# Side-chain substitutions in an antibody Fv against acyl carrier protein

The target is the acyl carrier protein of Candidatus Mesenet: MAELDAMNESIESRVKEIISNQFKKDINQLSASSTFNDLGADSLDTVEVIMAVEDAFGISISDDDAQKMQNLGDIVKYIEHKSN

The starting Fv, numbered sequentially along each chain, is: VH: DVQLQESGPSLVKPSQTLSLTCSVTGDSLKSGSLSWIRKFPGNRLEYMGFVSQKGYTYYNPSLKSRISITRDTSKNQYYLDLNSVTTEDTATYYCANLSLKYWGQGTLVTVSA VL: DIVLTQSPATLSVTPGNSVSLSCRASQSIGNNLHWYQQKSHESPRLLIKYASELESGIPSRFSGSGSGTDFTLSINSVETEDFGMYFCQQSKVLPLTFGGGTKLEIK

Predicted complex (target, then binder):
Amino acid sequence: MAELDAMNESIESRVKEIISNQFKKDINQLSASSTFNDLGADSLDTVEVIMAVEDAFGISISDDDAQKMQNLGDIVKYIEHKSN
Amino acid sequence: DVQLQESGPSLVKPSQTLSLTCSVTGDSLKSGSLSWIRKFPGNRLEYMGFVSQKGYTYYNPSLKSRISITRDTSKNQYYLDLNSVTTEDTATYYCANLSLKYWGQGTLVTVSA
Amino acid sequence: DIVLTQSPATLSVTPGNSVSLSCRASQSIGNNLHWYQQKSHESPRLLIKYASELESGIPSRFSGSGSGTDFTLSINSVETEDFGMYFCQQSKVLPLTFGGGTKLEIK
Repeated sequence: MAELDAMNESIESRVKEIISNQFKKDINQLSASSTFNDLGADSLDTVEVIMAVEDAFGISISDDDAQKMQNLGDIVKYIEHKSN
Repeated sequence: DVQLQESGPSLVKPSQTLSLTCSVTGDSLKSGSLSWIRKFPGNRLEYMGFVSQKGYTYYNPSLKSRISITRDTSKNQYYLDLNSVTTEDTATYYCANLSLKYWGQGTLVTVSA
Repeated sequence: DIVLTQSPATLSVTPGNSVSLSCRASQSIGNNLHWYQQKSHESPRLLIKYASELESGIPSRFSGSGSGTDFTLSINSVETEDFGMYFCQQSKVLPLTFGGGTKLEIK
């Protein structure tokens, strides 16, 4: 439990960095509930974030799964499941 | 400056596969991703899809089973294959970067018996 | 797919006068609307990105406004090199879609 929580915090921090770099937003203004729409992301920004996540974590995200991701927390949860 | 140039046949028979190449010269594409767009007679533009630097693809659902977009990073070339063409596929075909800022000159492909 | 409806289909103007071109989206796209110019025998040229951001190298007589579903491209004091086709394009949702275009022609 504690190990999984610590891993989640690391994953969330890395995802925040990816999103911060893509949108030039202050990482401190991002939370698990931050949505792509709230960030002003369009479909191409979202694709670029998904591709950056795939590269950073060495995973593959299908178009169907990517379409279900609405916020930062959805990305983190997806990475957690893929890491198991 | 980045330069994009489409090449391939200008005439294709119905039921054949339309195959085009986009050559990238000058500066490299920032993301390494490349899009294909076509313009029909009558000025209707249709986004066809893209391929990323890592080989990930998106295809317009209208073309899903007929389209393939691939790349050869060693040659800075990107490829469009459109299977089972009909006269309705007659259009000017463009390659462009992911955000559609840099476009090739376009190449007219006529599908005719 | 998001449908973009441009009006008018053709707009005739005397050089020196100002014009506005309309683009309407079938659903809200925020500011994710871009404007292109295409002259005969040329590829599309990006003019305005994200509804109102002027692309580098584009004359300041071009401007864009709007958000949500209604967008406008304005050209102050039209010049002879401005005649041609104008397309809007949305990037909110894949597939990217284009409007049917407005032809700007000399009156």

All structures and outcomes here come from computed predictions, not from measurement.

## 1. VH Phe50Val, VH Tyr58Ile and VL Lys92Arg

These substitutions likely make the Fv a far looser binder than the starting parent sequence. In the parent, VH Phe50 rests on target Val47, VH Tyr58 grazes target Asp63, and VL Lys92 hydrogen-bonds to target Asn37 and Ser43. The mutant cannot be placed reliably. Shrinking the phenylalanine may leave a hydrophobic gap, but no substitution can be singled out.

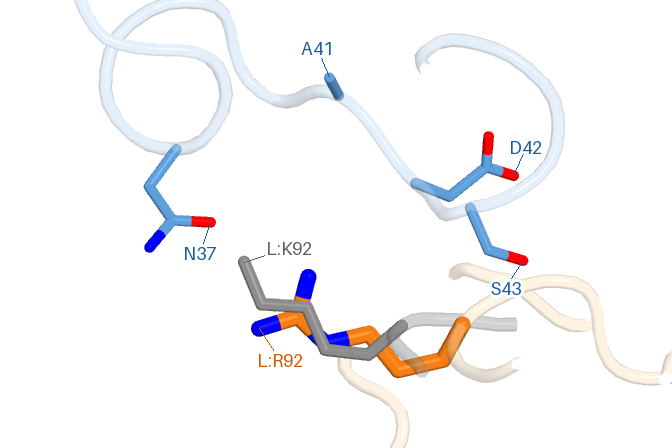
VL Lys92Arg beside target Asn37, Asp42 and Ser43, with the old side chain gray, the new one orange and target residues blue. These views use one predicted model apiece and draw its polar contacts as dashes; a bond that most other predictions lack is treated as absent in the text.

## 2. VH Ser33Ile

On this prediction, VH Ser33Ile would make binding stronger. Serine only brushes target Met51, whereas isoleucine lightly touches Val47 too. Elsewhere, VH Lys30 gains a salt bridge to target Glu48, and VH Leu98 reaches target Val47. The nonpolar side chain may help seat the loops over this hydrophobic patch. It joins the parent sequence.

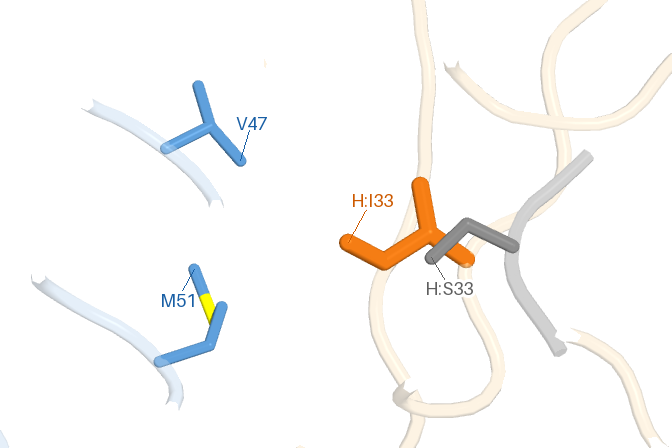
VH Ser33Ile with target Val47 and Met51.

## 3. VH Lys54Arg

Should VH Lys54Arg be adopted, the target is expected to be held about equally tightly. Either cation forms a salt bridge with target Asp55, so the exchange apparently adds little. The parent keeps lysine.

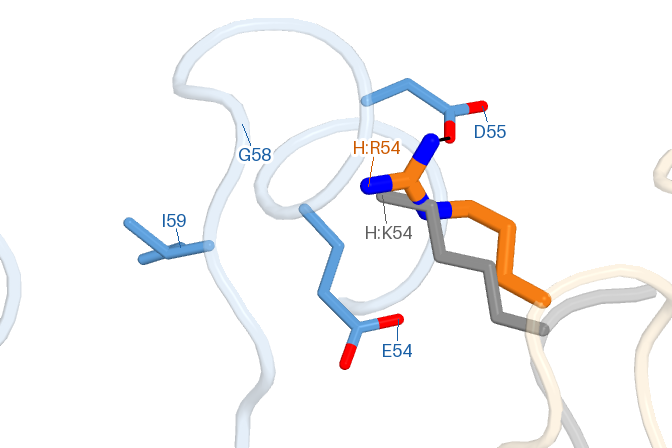
VH Lys54Arg with target Glu54, Asp55, Gly58 and Ile59.

## 4. VH Ile33Ser, VH Leu98Ile and VL Ile29Val

This mutant is likely a far looser binder and is discarded. It has no dependable docked structure. In the parent, VH Leu98 lies against target Leu44, Val47 and Glu48, while VL Ile29 makes no lasting contact. A β-branched isoleucine may fit the leucine's site poorly, but the favorable VH Ile33 is also removed.

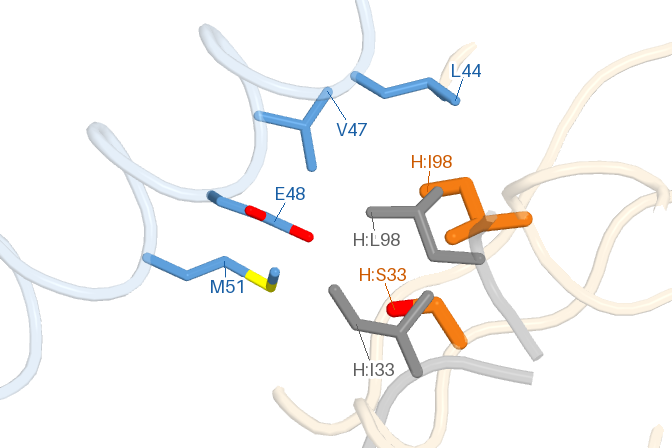
VH Leu98Ile and Ile33Ser with target Leu44, Val47, Glu48 and Met51.

## 5. VL Lys92Gln

As modelled, VL Lys92Gln would leave binding essentially no different. The hydrogen bond to target Asn37 disappears, and one appears between VH Lys30 and target Gln22. The bond to target Ser43 survives, plausibly because it joins two backbones. The parent sequence is unchanged.

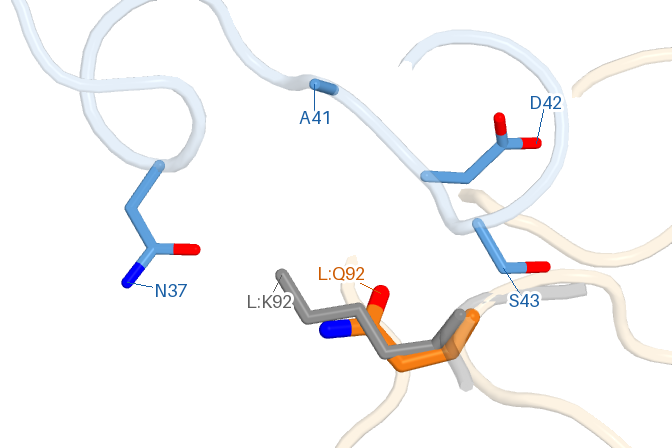
VL Lys92Gln with target Asn37, Asp42 and Ser43.

## 6. VH Tyr56Ser

With VH Tyr56Ser, the target is predicted to be held more tightly. Tyrosine spans target Met51 and Asp63, hydrogen-bonding to the latter. Serine keeps the methionine contact and bonds to target Glu54 instead, suggesting that a short hydroxyl side chain better suits this spot. Serine is carried forward.

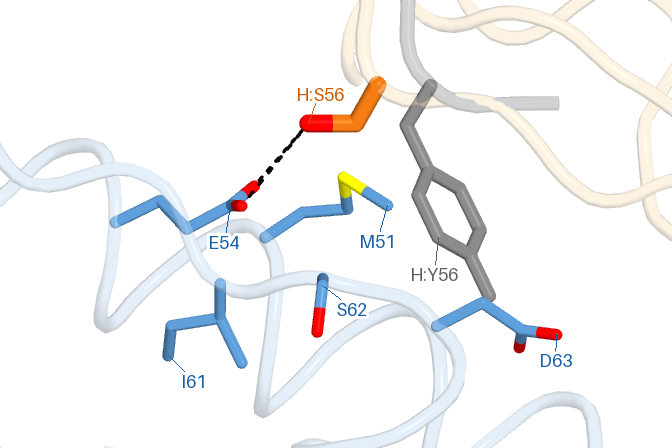
VH Tyr56Ser with target Met51, Glu54 and Asp63.

## 7. VH Tyr58Ile, VL Tyr50Ile and VL Leu94Ile

Together these likely make a much looser binder, so the parent stands. VL Tyr50 lies against target Asp42 and hydrogen-bonds to it; isoleucine, lacking the hydroxyl, keeps no stable contact. VL Ile94 still meets target Ser43, and VH residue 58 shifts its glancing contact from target Asp63 to Val47. Despite some gains elsewhere, VH Ser56 loses its contacts and VL Lys92 releases target Asn37. The lost hydrogen bonds may jointly explain the decline.

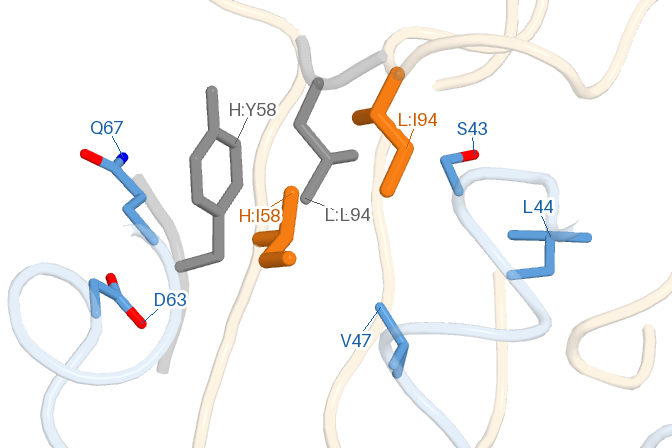
VL Leu94Ile and VH Tyr58Ile with target Ser43, Val47 and Asp63.

## 8. VH Leu98Gly, VL Val93Leu and VL Leu96His

On this prediction, these substitutions would make binding far weaker, and none is kept. Both original leucines press on target Leu44, while VL Val93 only skims target Ser43. No reliable complex emerges. Glycine removes one nonpolar side chain and histidine makes the other polar, which probably dismantles the hydrophobic contact.

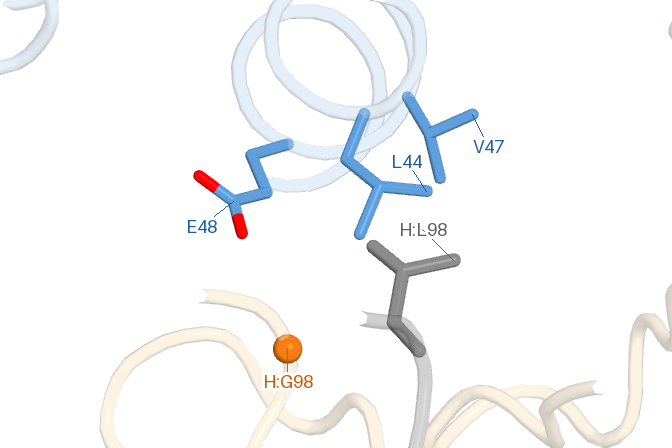
VH Leu98Gly with target Leu44, Val47 and Glu48.

## 9. VH Lys54Thr, VH Leu98Arg and VL Tyr50Trp

Should these be adopted, the target is expected to be held far more weakly. The mutant's placement is uncertain, and each change has a possible cost. Threonine cannot reproduce the salt bridge to target Asp55, arginine brings charge to the site on target Leu44 and Val47, and tryptophan lacks tyrosine's hydroxyl for target Asp42. The parent is retained.

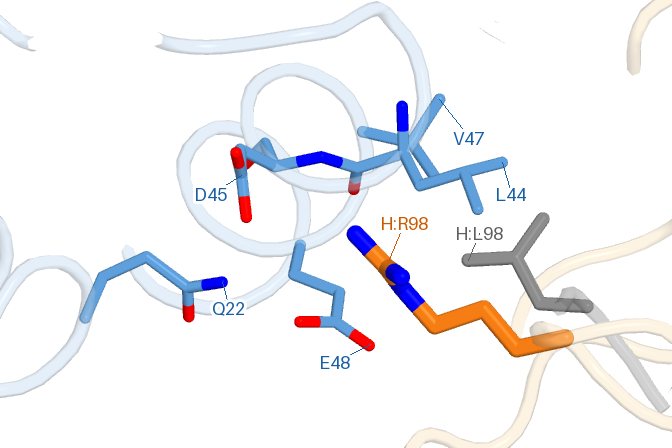
VH Leu98Arg, overlaid on the parent's pose, with target Leu44, Asp45, Val47 and Glu48.

## 10. VH Gln53Arg, VH Lys54Arg and VL Lys92Gln

This combination likely makes a tighter binder and becomes the parent sequence. VH Arg53 forms a salt bridge with target Asp55, where glutamine had no lasting contact. VH Arg54 gives up lysine's bridge to that aspartate, lies along target Glu54, Gly58 and Ile59, and hydrogen-bonds to the backbone of the last two. VL Gln92 again keeps only the backbone bond. VH Lys30 gains target Gln22, and VH Ile33 settles onto target Met51.

VH Lys54Arg and VL Lys92Gln are individually neutral in an earlier parent, which hints at a role for VH Arg53. However, the arginines may cooperate, one taking over the aspartate and freeing the other.

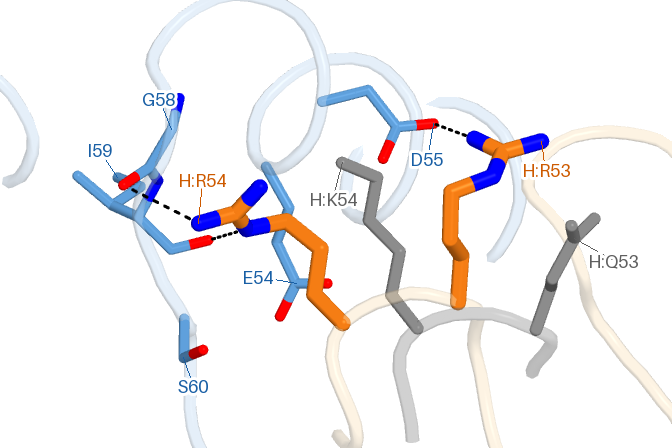
VH Lys54Arg and Gln53Arg with target Glu54, Asp55, Gly58 and Ile59.

## 11. VL Asn32Ser

As computed, VL Asn32Ser would make little difference to binding. Both residues sit against target Asp42, and serine adds a hydrogen bond to it. The contacts do not explain why this brings no benefit. Asparagine stays.

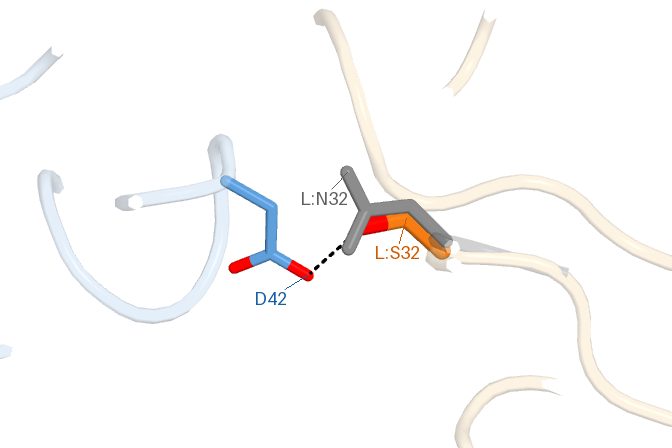
VL Asn32Ser with target Asp42.

## 12. VH Ser52Asn

With VH Ser52Asn, the target is predicted to be held about as tightly. Asparagine preserves the contact with target Met51 and the hydrogen bond to target Glu54. The neighboring arginines gain contacts, including a salt bridge from VH Arg54 to target Asp55, but VH Lys30 loses target Gln22 and Glu48. These shifts may cancel, and serine is retained.

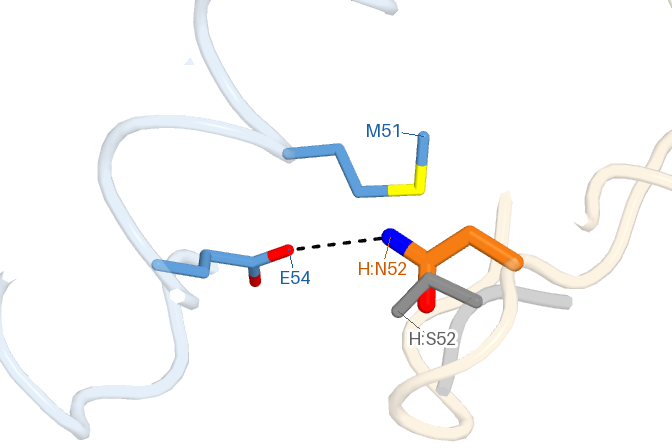
VH Ser52Asn with target Met51 and Glu54.

## 13. VH Ser56Met

VH Ser56Met likely makes a looser binder and is dropped. Methionine reaches target Ile50 and Asp63, abandoning serine's contact with target Met51 and hydrogen bond to Glu54. VH Arg54 also trades both backbone bonds for a salt bridge to target Asp55. As with tyrosine, a longer reach seems a poor exchange for serine's interactions.

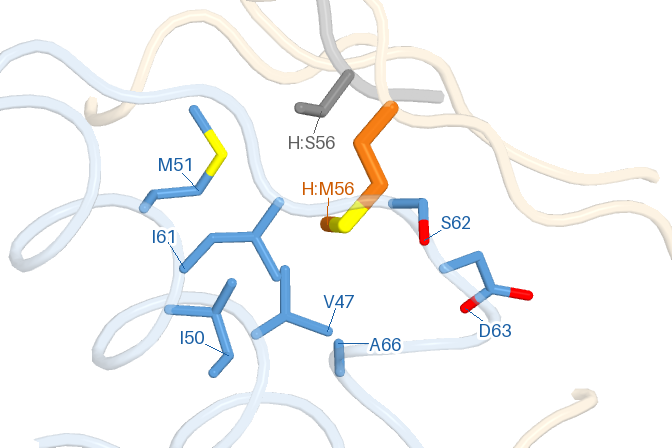
VH Ser56Met with target Ile50, Met51 and Asp63.

## 14. VH Arg53Lys, VH Ser56Gly and VH Tyr58Asn

On this prediction, these changes would make binding weaker, so the parent stands. VH Lys53 preserves the bridge to target Asp55, and VH Asn58, like tyrosine, grazes target Asp63. Glycine loses serine's contacts, while VH Lys30 and Arg54 each shed a hydrogen bond. The missing serine is a plausible cause, though not an isolated one.

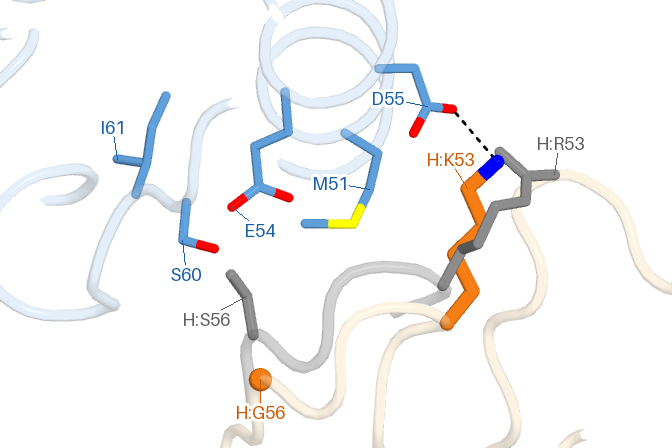
VH Ser56Gly and Arg53Lys with target Met51, Glu54 and Asp55.

## 15. VH Arg54Lys, VH Ser56Leu and VH Leu98Gln

Should these be adopted, the modelled hold on the target will be far weaker. No trustworthy bound arrangement is found. Lysine may not match arginine's bonds to the target backbone, leucine has no hydroxyl for target Glu54, and glutamine brings polarity toward target Leu44 and Val47. None is carried forward.

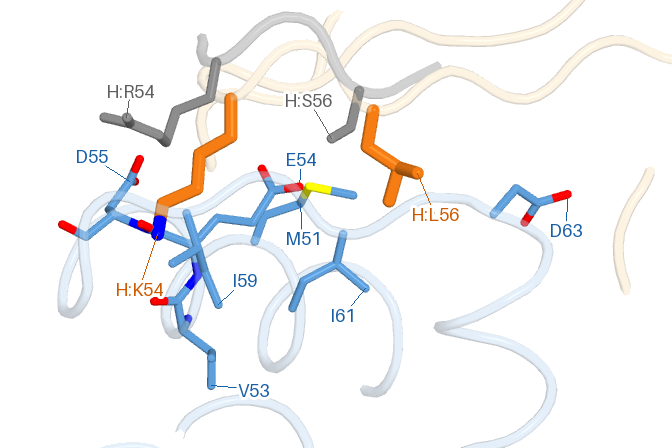
VH Arg54Lys and Ser56Leu, overlaid on the parent's pose, with target Met51, Glu54, Asp55 and Ile59.

## 16. VH Ile33Ser, VH Arg53Gln and VL Gln92Arg

This mutant is likely a far looser binder and is set aside. VH Ser33 still meets target Met51, but VH Gln53 loses the bridge to target Asp55. VL Arg92 loses the backbone bond to target Ser43 and only skims that region, and VH Lys30 releases target Gln22 and Glu48. Polar losses across both chains probably add up.

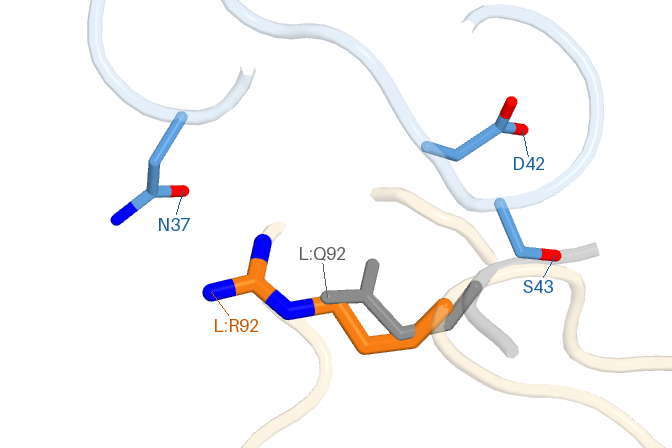
VL Gln92Arg with target Asn37, Asp42 and Ser43.

## What the target asks of a binder

The best design is mutant 10, carrying VH Ser33Ile, Gln53Arg, Lys54Arg and Tyr56Ser with VL Lys92Gln. It is predicted to bind far better than the starting Fv, with moderate confidence in the modelled interface.

Its sequence is: VH: DVQLQESGPSLVKPSQTLSLTCSVTGDSLKSGILSWIRKFPGNRLEYMGFVSRRGSTYYNPSLKSRISITRDTSKNQYYLDLNSVTTEDTATYYCANLSLKYWGQGTLVTVSA VL: DIVLTQSPATLSVTPGNSVSLSCRASQSIGNNLHWYQQKSHESPRLLIKYASELESGIPSRFSGSGSGTDFTLSINSVETEDFGMYFCQQSQVLPLTFGGGTKLEIK

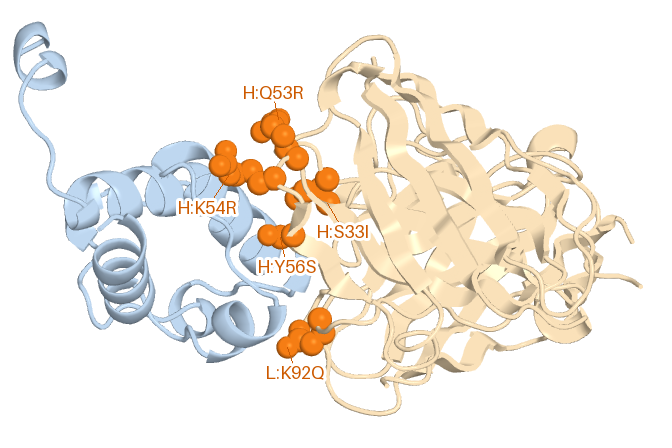
The final complex, with the target pale blue, the binder pale orange and side chains that differ from the start as orange spheres.

The predictions favor a nonpolar center, with VH Ile33, Phe50 and Leu98 and VL Leu96 covering target Leu44, Val47 and Met51. Around it, they favor cations and hydrogen-bond donors: VH Lys30 for target Glu48, VH Arg53 for target Asp55, VH Arg54 for the target backbone at Gly58 and Ile59, and a small hydroxyl at VH 56 for target Glu54. VL Tyr50 and Ser91 bond to target Asp42, while the backbone of VL 91 and 92 holds target Ser43.

Serine and asparagine are both tolerated at VL 32 and VH 52, as are lysine and glutamine at VL 92. Bulky side chains at VH 56 are disfavored. So are replacing VH Leu98 or VL Tyr50 and placing arginine at VL 92, although these warnings rest only on mutants with several substitutions.